# Mutating a minibinder against Centromere protein Q

The target is Centromere protein Q from Boreoeutheria.

Target sequence: MSRQPEKDNEQQTLLNIQQNLQIATTQRLEEKIQKLQKQLSDLKLSNKSMKIQLTRVNVLKDKTIEKLRQSLTQVEAMKGKAGMKTDNLKTTLHSAKQEARGDKDKVHQLLDAVTPELCTAKSTLDKVPGQQQELSDFRETIMKMLGFNMRTADKEIINHLRLIIQDYEASNKSKIASDCETGQDNE

Starting binder sequence: SNSDKEAARILRKLIGILEEMIPKLEEMAEKSKGEPGKQEQIENFIEILRLIIIIFKYQLKKLE

Predicted structure:
Amino acid sequence: MSRQPEKDNEQQTLLNIQQNLQIATTQRLEEKIQKLQKQLSDLKLSNKSMKIQLTRVNVLKDKTIEKLRQSLTQVEAMKGKAGMKTDNLKTTLHSAKQEARGDKDKVHQLLDAVTPELCTAKSTLDKVPGQQQELSDFRETIMKMLGFNMRTADKEIINHLRLIIQDYEASNKSKIASDCETGQDNE
Amino acid sequence: SNSDKEAARILRKLIGILEEMIPKLEEMAEKSKGEPGKQEQIENFIEILRLIIIIFKYQLKKLE
């Protein structure tokens, strides 16, 4: 037992050095663990923040897409409605042009049919002035041209013709007052 | 259009015929001064022809 006091003191010194190295290594590893735990916590918070931002961006994107989809639907509906209105106006214009052409053709045919009769009545009246029968024939031709009954009073015919003239004058004034150049330049 | 030109030609001819008839009817009305009913009939017919001429001139203006 007594032969070991210096050797026991050296062995205890070596054990103390080894324990101090183990303590220092353990402290360094504990510090590293604490650092890694803090880094992990910081990354978890960063991930949570990024998830929140991604959700916000997706909500804004979806709202923008829905707004654009609604705007596109409205534009398509307006285009369809404008197209239908244009087609209806084209049909109405075509029908009005067809009716006006038909009315011109009827007037032209009527004028062609009546002209020889008027020329004959005039020639007859020129040859025998003051003949009541030739005047009656000429009057009959005029009344047929106008579509009046031979029994219609002259005053009624005069009033009717004056109303027709008033309609022409009213139509002409309305056309000038309300329209662009199309009604004036395209005769 | 050719249709409008032909209609205009016929209208000018009809207007010419009616305009030549008016002075003849005016002379007939003057000779009928002693017969007030006959004079009025002729004068009313002259007025009818004048109104027809106005209408034809409006139609002619549309074609020209």

Every structure here, and every gain, loss or tie, is a computational estimate rather than a measurement.

## Step 1: Ile10Tyr, Glu47Leu and Ile48Phe

Problem: How does the starting binder fare with Ile10Tyr in helix 1 and Glu47Leu and Ile48Phe in helix 2?

Solution: The trio is predicted to be strongly deleterious, so the starting design remains the current lead. Originally, Ile10 rests on target Leu111, Glu47 forms a salt bridge with target Arg162, and Ile48 fits against target Met143, Asp154, Ile157 and Ile158. The variant cannot be placed reliably. Leucine cannot keep the salt bridge, and the aromatic rings may crowd the interface, but no single cause is isolated.

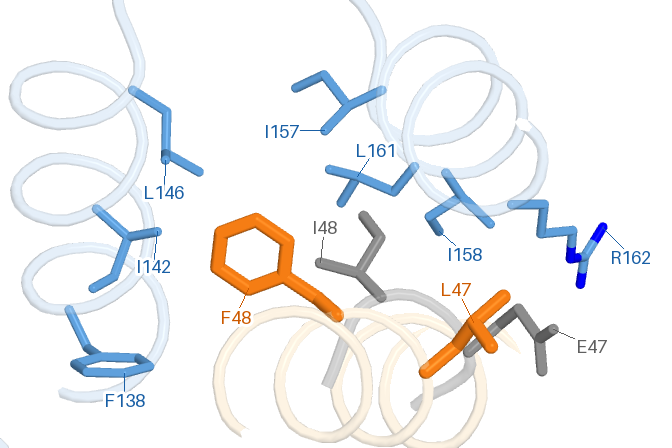
Ile48Phe and Glu47Leu near target Ile157, Ile158 and Arg162, with old side chains gray, new ones orange and target residues blue. Each close-up shows one of several predicted models, with close polar atoms joined by dashes; the discussion ignores those that don't recur across predictions.

## Step 2: Lys38Arg

Problem: What does Lys38Arg, which keeps a positive charge in helix 2, do?

Solution: It is predicted to be beneficial and joins the current lead. Lys38 has no lasting contact with the target, whereas Arg38 hydrogen-bonds to a target loop at the Gly130 backbone and to nearby Gln132. Arginine's longer reach and branched hydrogen-bonding tip probably explain the gain.

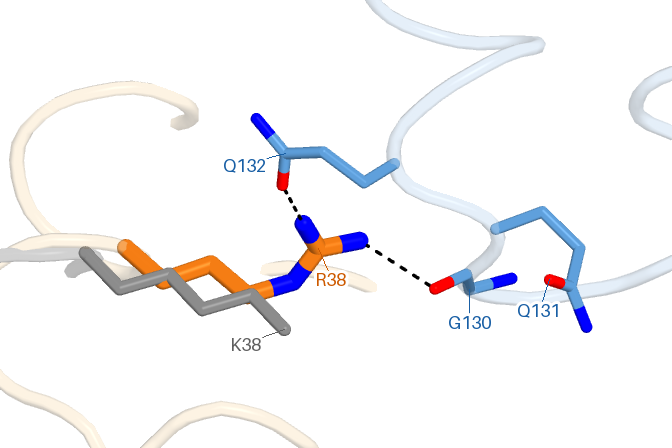
Lys38Arg beside target Gly130, Gln131 and Gln132.

## Step 3: Asp4Ile and Leu25Met

Problem: What follows from Asp4Ile and Leu25Met, both in helix 1?

Solution: The pair comes out behind in the prediction and is dropped. In the current lead, Asp4 forms a salt bridge with target Lys104, and Leu25 grazes target Leu135. The variant's placement is too uncertain to show new contacts. Isoleucine cannot pair with a charge, but either mutation could be responsible.

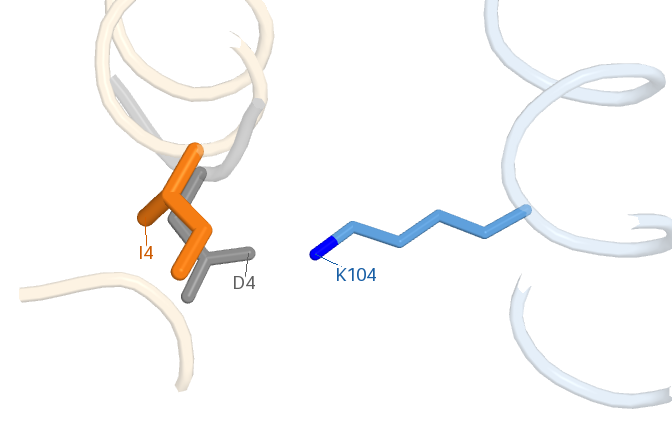
Asp4Ile near target Lys104, with the variant overlaid on the earlier design's pose.

## Step 4: Leu14Asn and Phe45Gln

Problem: How do the polar replacements Leu14Asn in helix 1 and Phe45Gln in helix 2 fare?

Solution: This variant is predicted to bind more tightly and becomes the current lead. Leu14 lies against target Leu111 and Thr115, while Asn14 hydrogen-bonds to Thr115 and touches Leu118. Gln45 keeps the phenylalanine's contacts with target Phe138 and Arg139, gives up Leu135 and Ile142, and hydrogen-bonds to Asp154.

Binder Leu18, Met21 and Leu25 also gain contacts with target Leu118, Ala121 and Leu125, respectively. The smaller amides may let the helices settle closer while finding polar partners, though their separate contributions are unknown.

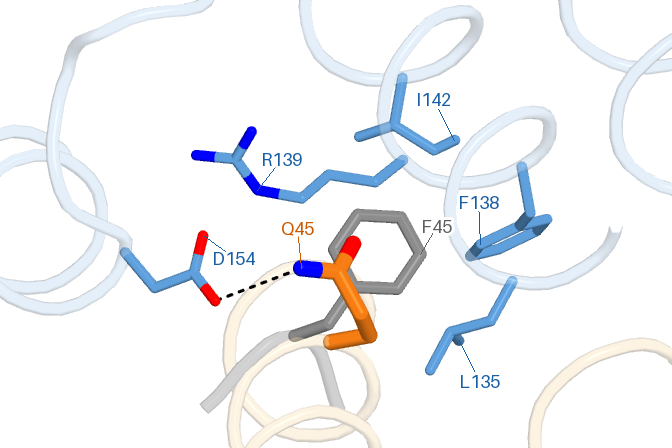
Phe45Gln among target Leu135, Phe138, Arg139, Ile142 and Asp154.

## Step 5: Leu25Gln

Problem: What happens when Leu25Gln puts an amide in helix 1?

Solution: The mutation is predicted to be very harmful and is discarded. Leu25 now nestles against target Leu125 and Phe138, but Gln25 meets Leu135 instead. Binder Lys13 and Asn14 also lose packing against target Thr115. Contacts appear elsewhere, yet the greasy patch probably offers an amide too little in return for shedding water.

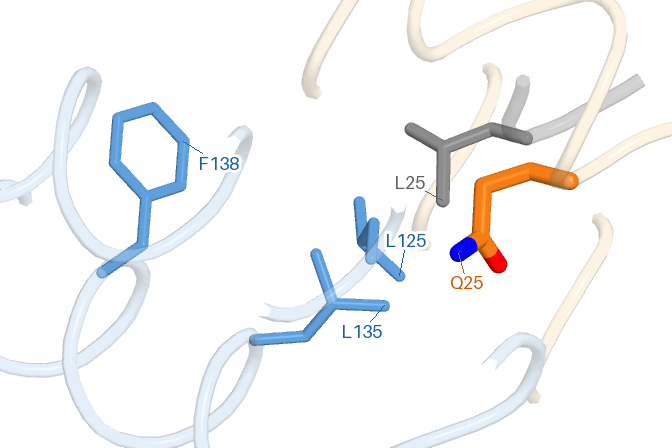
Leu25Gln with target Leu125, Leu135 and Phe138.

## Step 6: Ile54Thr

Problem: What is the effect of Ile54Thr in helix 2?

Solution: It is predicted to be neutral, and the current lead stands. Both side chains touch target Ile165, suggesting that threonine's branched shape is enough for this contact.

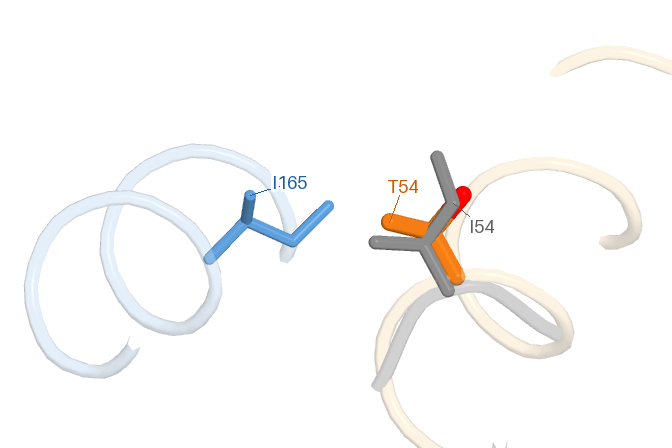
Ile54Thr beside target Ile165.

## Step 7: Tyr58Met

Problem: How does Tyr58Met, which removes a ring from helix 2, compare?

Solution: The prediction puts it about level with the current lead, so Tyr58 stays. Methionine lies against target Tyr168 and Glu169 just as tyrosine does. A flexible nonpolar chain apparently serves as well as the ring.

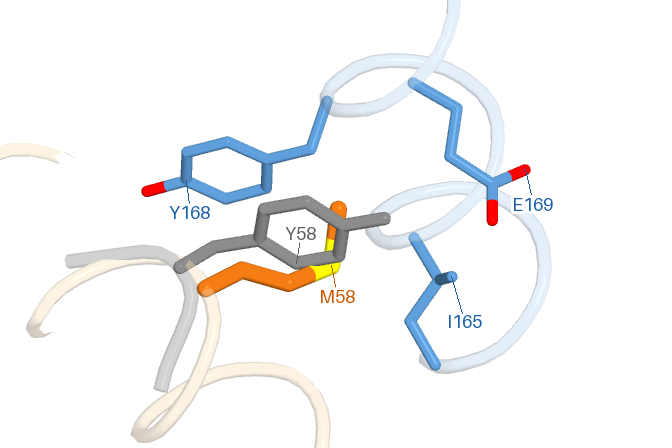
Tyr58Met with target Ile165, Tyr168 and Glu169.

## Step 8: Asp4Val and Lys13Phe

Problem: What comes of removing charges from helix 1 with Asp4Val and Lys13Phe?

Solution: Together they are predicted to be harmless but no help, and neither is kept. Val4 loses the salt bridge to target Lys104, while Phe13 touches target Thr115 as Lys13 does. That bridge seems dispensable here, unless the phenylalanine offsets its loss.

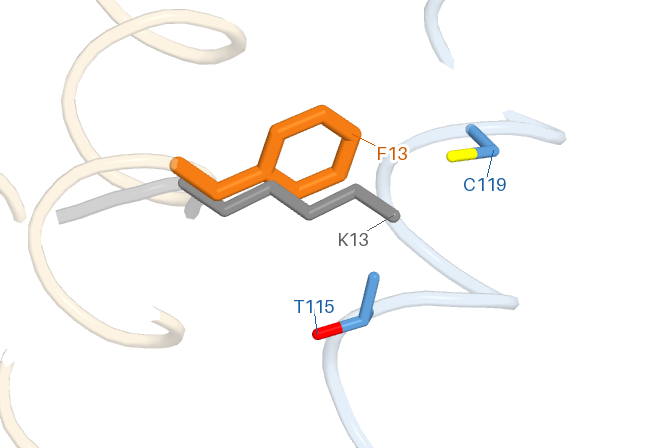
Lys13Phe near target Thr115 and Cys119.

## Step 9: Lys13Trp, Leu18Val and Ile48Arg

Problem: How does the binder respond to Lys13Trp and Leu18Val in helix 1 with Ile48Arg in helix 2?

Solution: The variant is predicted to bind much more weakly and is set aside. In the current lead, Lys13 touches target Thr115, Leu18 meets target Leu118, and Ile48 sits against target Asp154, Ile157 and Ile158. No dependable arrangement emerges for the variant. A charge beside those isoleucines, a shortened side chain at 18 or tryptophan's bulk could each contribute.

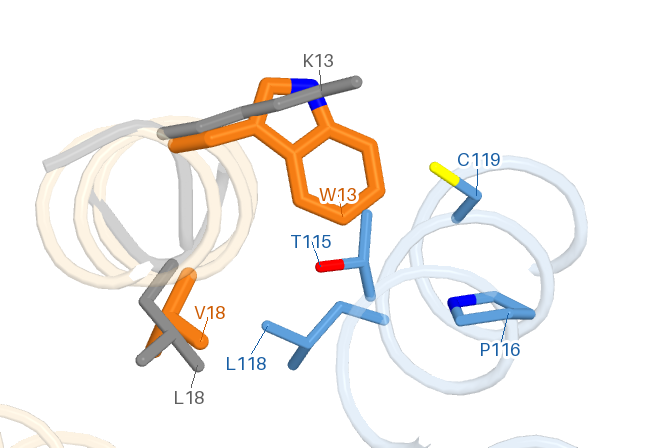
Lys13Trp and Leu18Val near target Thr115, Pro116, Leu118 and Cys119, with the variant overlaid on the earlier design's pose.

## Step 10: Glu6His and Ile54Val

Problem: What do Glu6His in helix 1 and Ile54Val in helix 2 do together?

Solution: Their predicted effect is neutral, leaving the current lead unchanged. Glu6 only brushes target His108, and His6 only brushes target Asp112. Val54 keeps the contact with target Ile165, again suggesting that a smaller branched residue suffices.

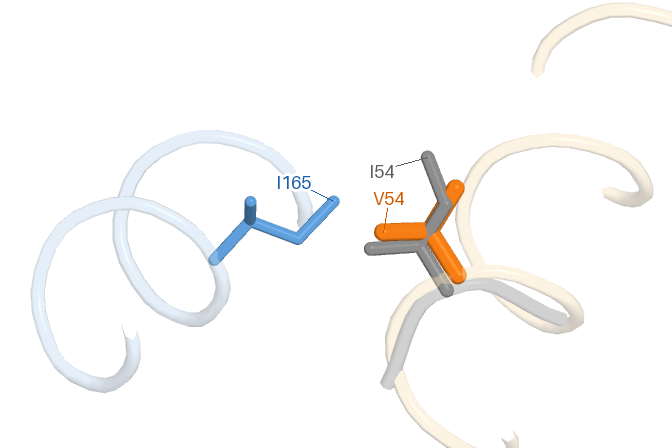
Ile54Val next to target Ile165.

## Step 11: Ile10Arg, Tyr58Met and Gln59Met

Problem: What results from Ile10Arg in helix 1 with Tyr58Met and Gln59Met in helix 2?

Solution: The combination comes out ahead in the prediction, and all three enter the current lead. Arg10 keeps the isoleucine's contact with target Leu111, adding a hydrogen bond to His108 and a salt bridge with Asp112. Met58 still lies against target Tyr168 and Glu169. Gln59 hardly reaches Tyr168, whereas Met59 settles on target Val107 and Leu110, a good chemical match.

Since Tyr58Met alone is predicted to be neutral, the gain probably involves position 10 or 59.

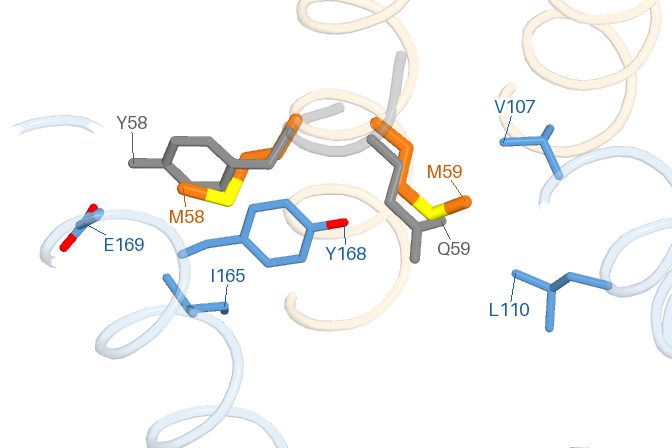
Tyr58Met and Gln59Met with target Val107, Leu110, Ile165, Tyr168 and Glu169.

## Step 12: Arg10Gln

Problem: What happens when Arg10Gln removes that charge from helix 1?

Solution: The mutation is predicted to be helpful and is carried into the current lead. Gln10 retains target Leu111 but loses the bonds to His108 and Asp112. Meanwhile, binder Asp4 leaves target Lys104 for a salt bridge with Arg101 and a hydrogen bond to His108. The smaller glutamine may allow this rearrangement, so a salt bridge is best judged along with its effect on neighbours.

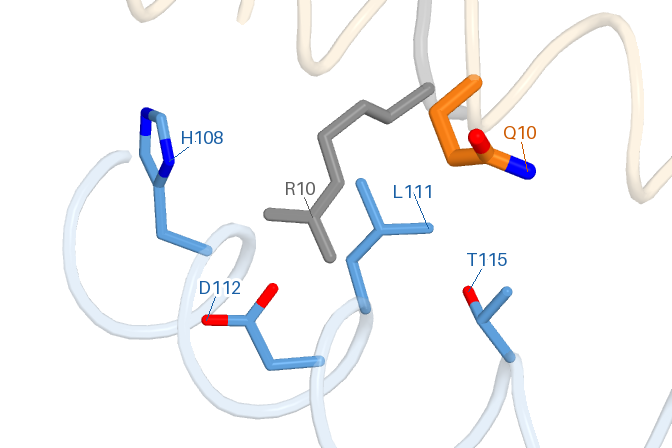
Arg10Gln with target His108, Leu111, Asp112 and Thr115.

## Step 13: Gln10Arg, Lys61Glu and Lys62Ala

Problem: How does Gln10Arg in helix 1 fare alongside Lys61Glu and Lys62Ala in helix 2?

Solution: This set is predicted to be deleterious and is not kept. Arg10 regains its bonds to target His108 and Asp112, while binder Asp4 loses those to Arg101 and His108. Neither residue at 61 engages the target steadily. Lys62 lies against target Val107 and Tyr168 and forms a salt bridge with Asp103, but Ala62 only skims Tyr168. Both reversing step 12 and shortening position 62 may contribute.

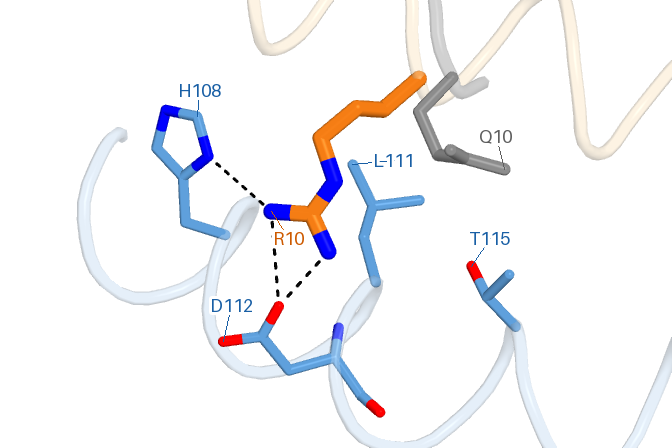
Gln10Arg with target His108, Leu111, Asp112 and Thr115.

## Step 14: Lys62Ala

Problem: What does Lys62Ala do on its own?

Solution: The variant is predicted to bind more weakly, so Lys62 stays. Alanine again gives up target Asp103 and Val107 and scarcely reaches Tyr168, and binder Asp4 loses its bonds to target Arg101 and His108. Lysine probably suits this site because its long stem covers nonpolar surface while its tip pairs with the acid.

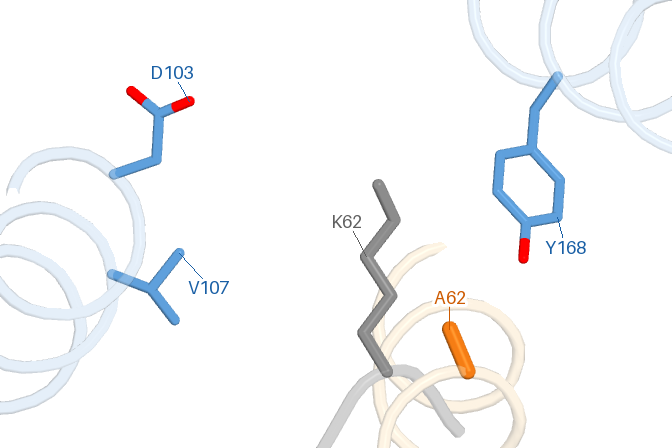
Lys62Ala with target Asp103, Val107 and Tyr168.

## Step 15: Ile54Thr

Problem: How does Ile54Thr behave in the current lead as it now stands?

Solution: Once more it is predicted to be neutral, and Ile54 remains. Either residue touches target Ile165, consistent with a tolerant position.

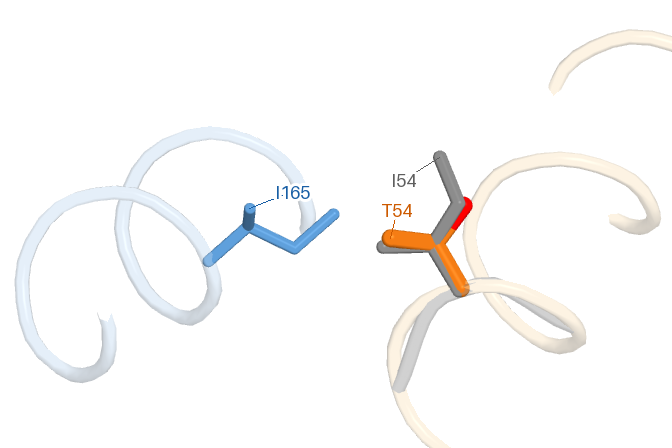
Ile54Thr against target Ile165.

## Step 16: Glu6Arg

Problem: What is the effect of the charge reversal Glu6Arg in helix 1?

Solution: It comes out behind in the prediction and is dropped. Neither side chain holds a steady contact with the target, so direct contacts do not explain the loss. Binder Asp4 loses its bonds to target Arg101 and His108, which hints at an indirect effect.

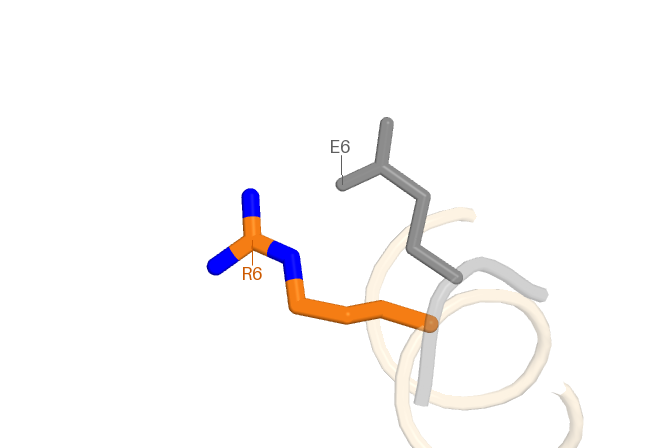
Glu6Arg, with no target residue close enough to draw.

## Step 17: Ala8Met

Problem: What does the larger side chain of Ala8Met do in helix 1?

Solution: Ala8Met is predicted to be harmful, and the current lead is retained. Neither alanine nor methionine makes a lasting contact with the target, leaving the result unexplained.

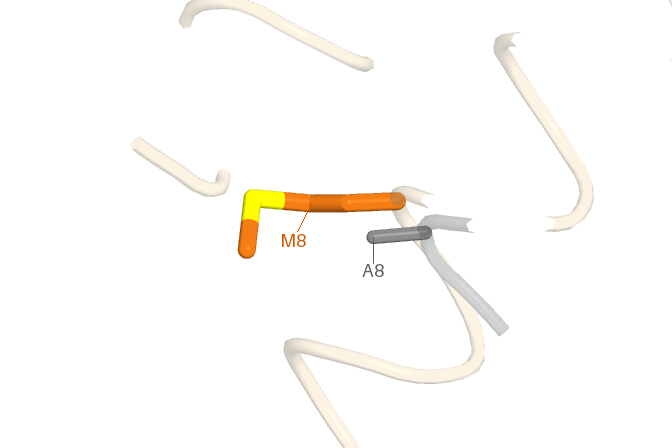
Ala8Met, with no target residue near enough to show.

## The resulting design

The best design is the one from step 12, carrying Ile10Gln, Leu14Asn, Lys38Arg, Phe45Gln, Tyr58Met and Gln59Met. It is predicted to bind much more tightly than the starting binder, with a confidently modelled interface.

Final binder sequence: SNSDKEAARQLRKNIGILEEMIPKLEEMAEKSKGEPGRQEQIENQIEILRLIIIIFKMMLKKLE

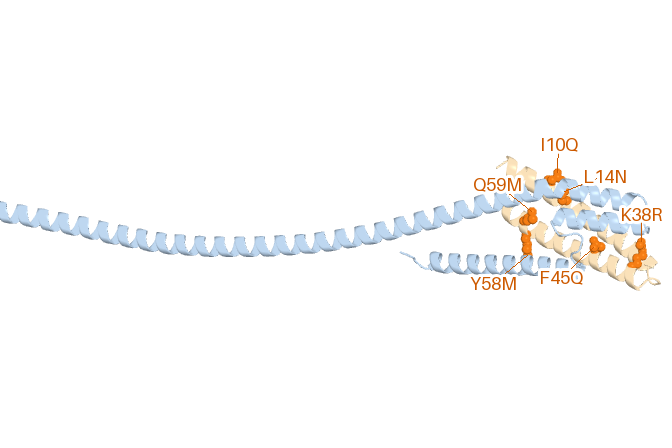
The final complex, with the target pale blue, the binder pale orange and side chains that differ from the start as orange spheres.

## What this target wants

The predictions favor a nonpolar centre. Binder Leu18, Met21 and Leu25 cover target Leu118, Leu125 and Phe138, while binder Ile48, Leu51, Ile52 and Ile55 cover target Met145, Leu146, Ile157, Ile158, Leu161 and Ile165. Met59 extends this packing to target Val107 and Leu110. Of these positions, only 25 is tested alone.

Around that centre, the predictions favor well-placed polar groups: Arg38 at the target's Gly130 loop, Lys62 beside target Asp103, glutamine over arginine at binder position 10, and the Asn14 and Gln45 pair. Binder Asp4, Glu20, Lys24 and Glu47 add modelled salt bridges. Binder position 54 tolerates valine or threonine, and 58 accepts tyrosine or methionine.

The predictions argue against glutamine at binder position 25, alanine at 62, and arginine at 6 or methionine at 8, even though those last two make no steady target contact. Phenylalanine or arginine at 48 also deserves caution, although each appears only alongside other mutations.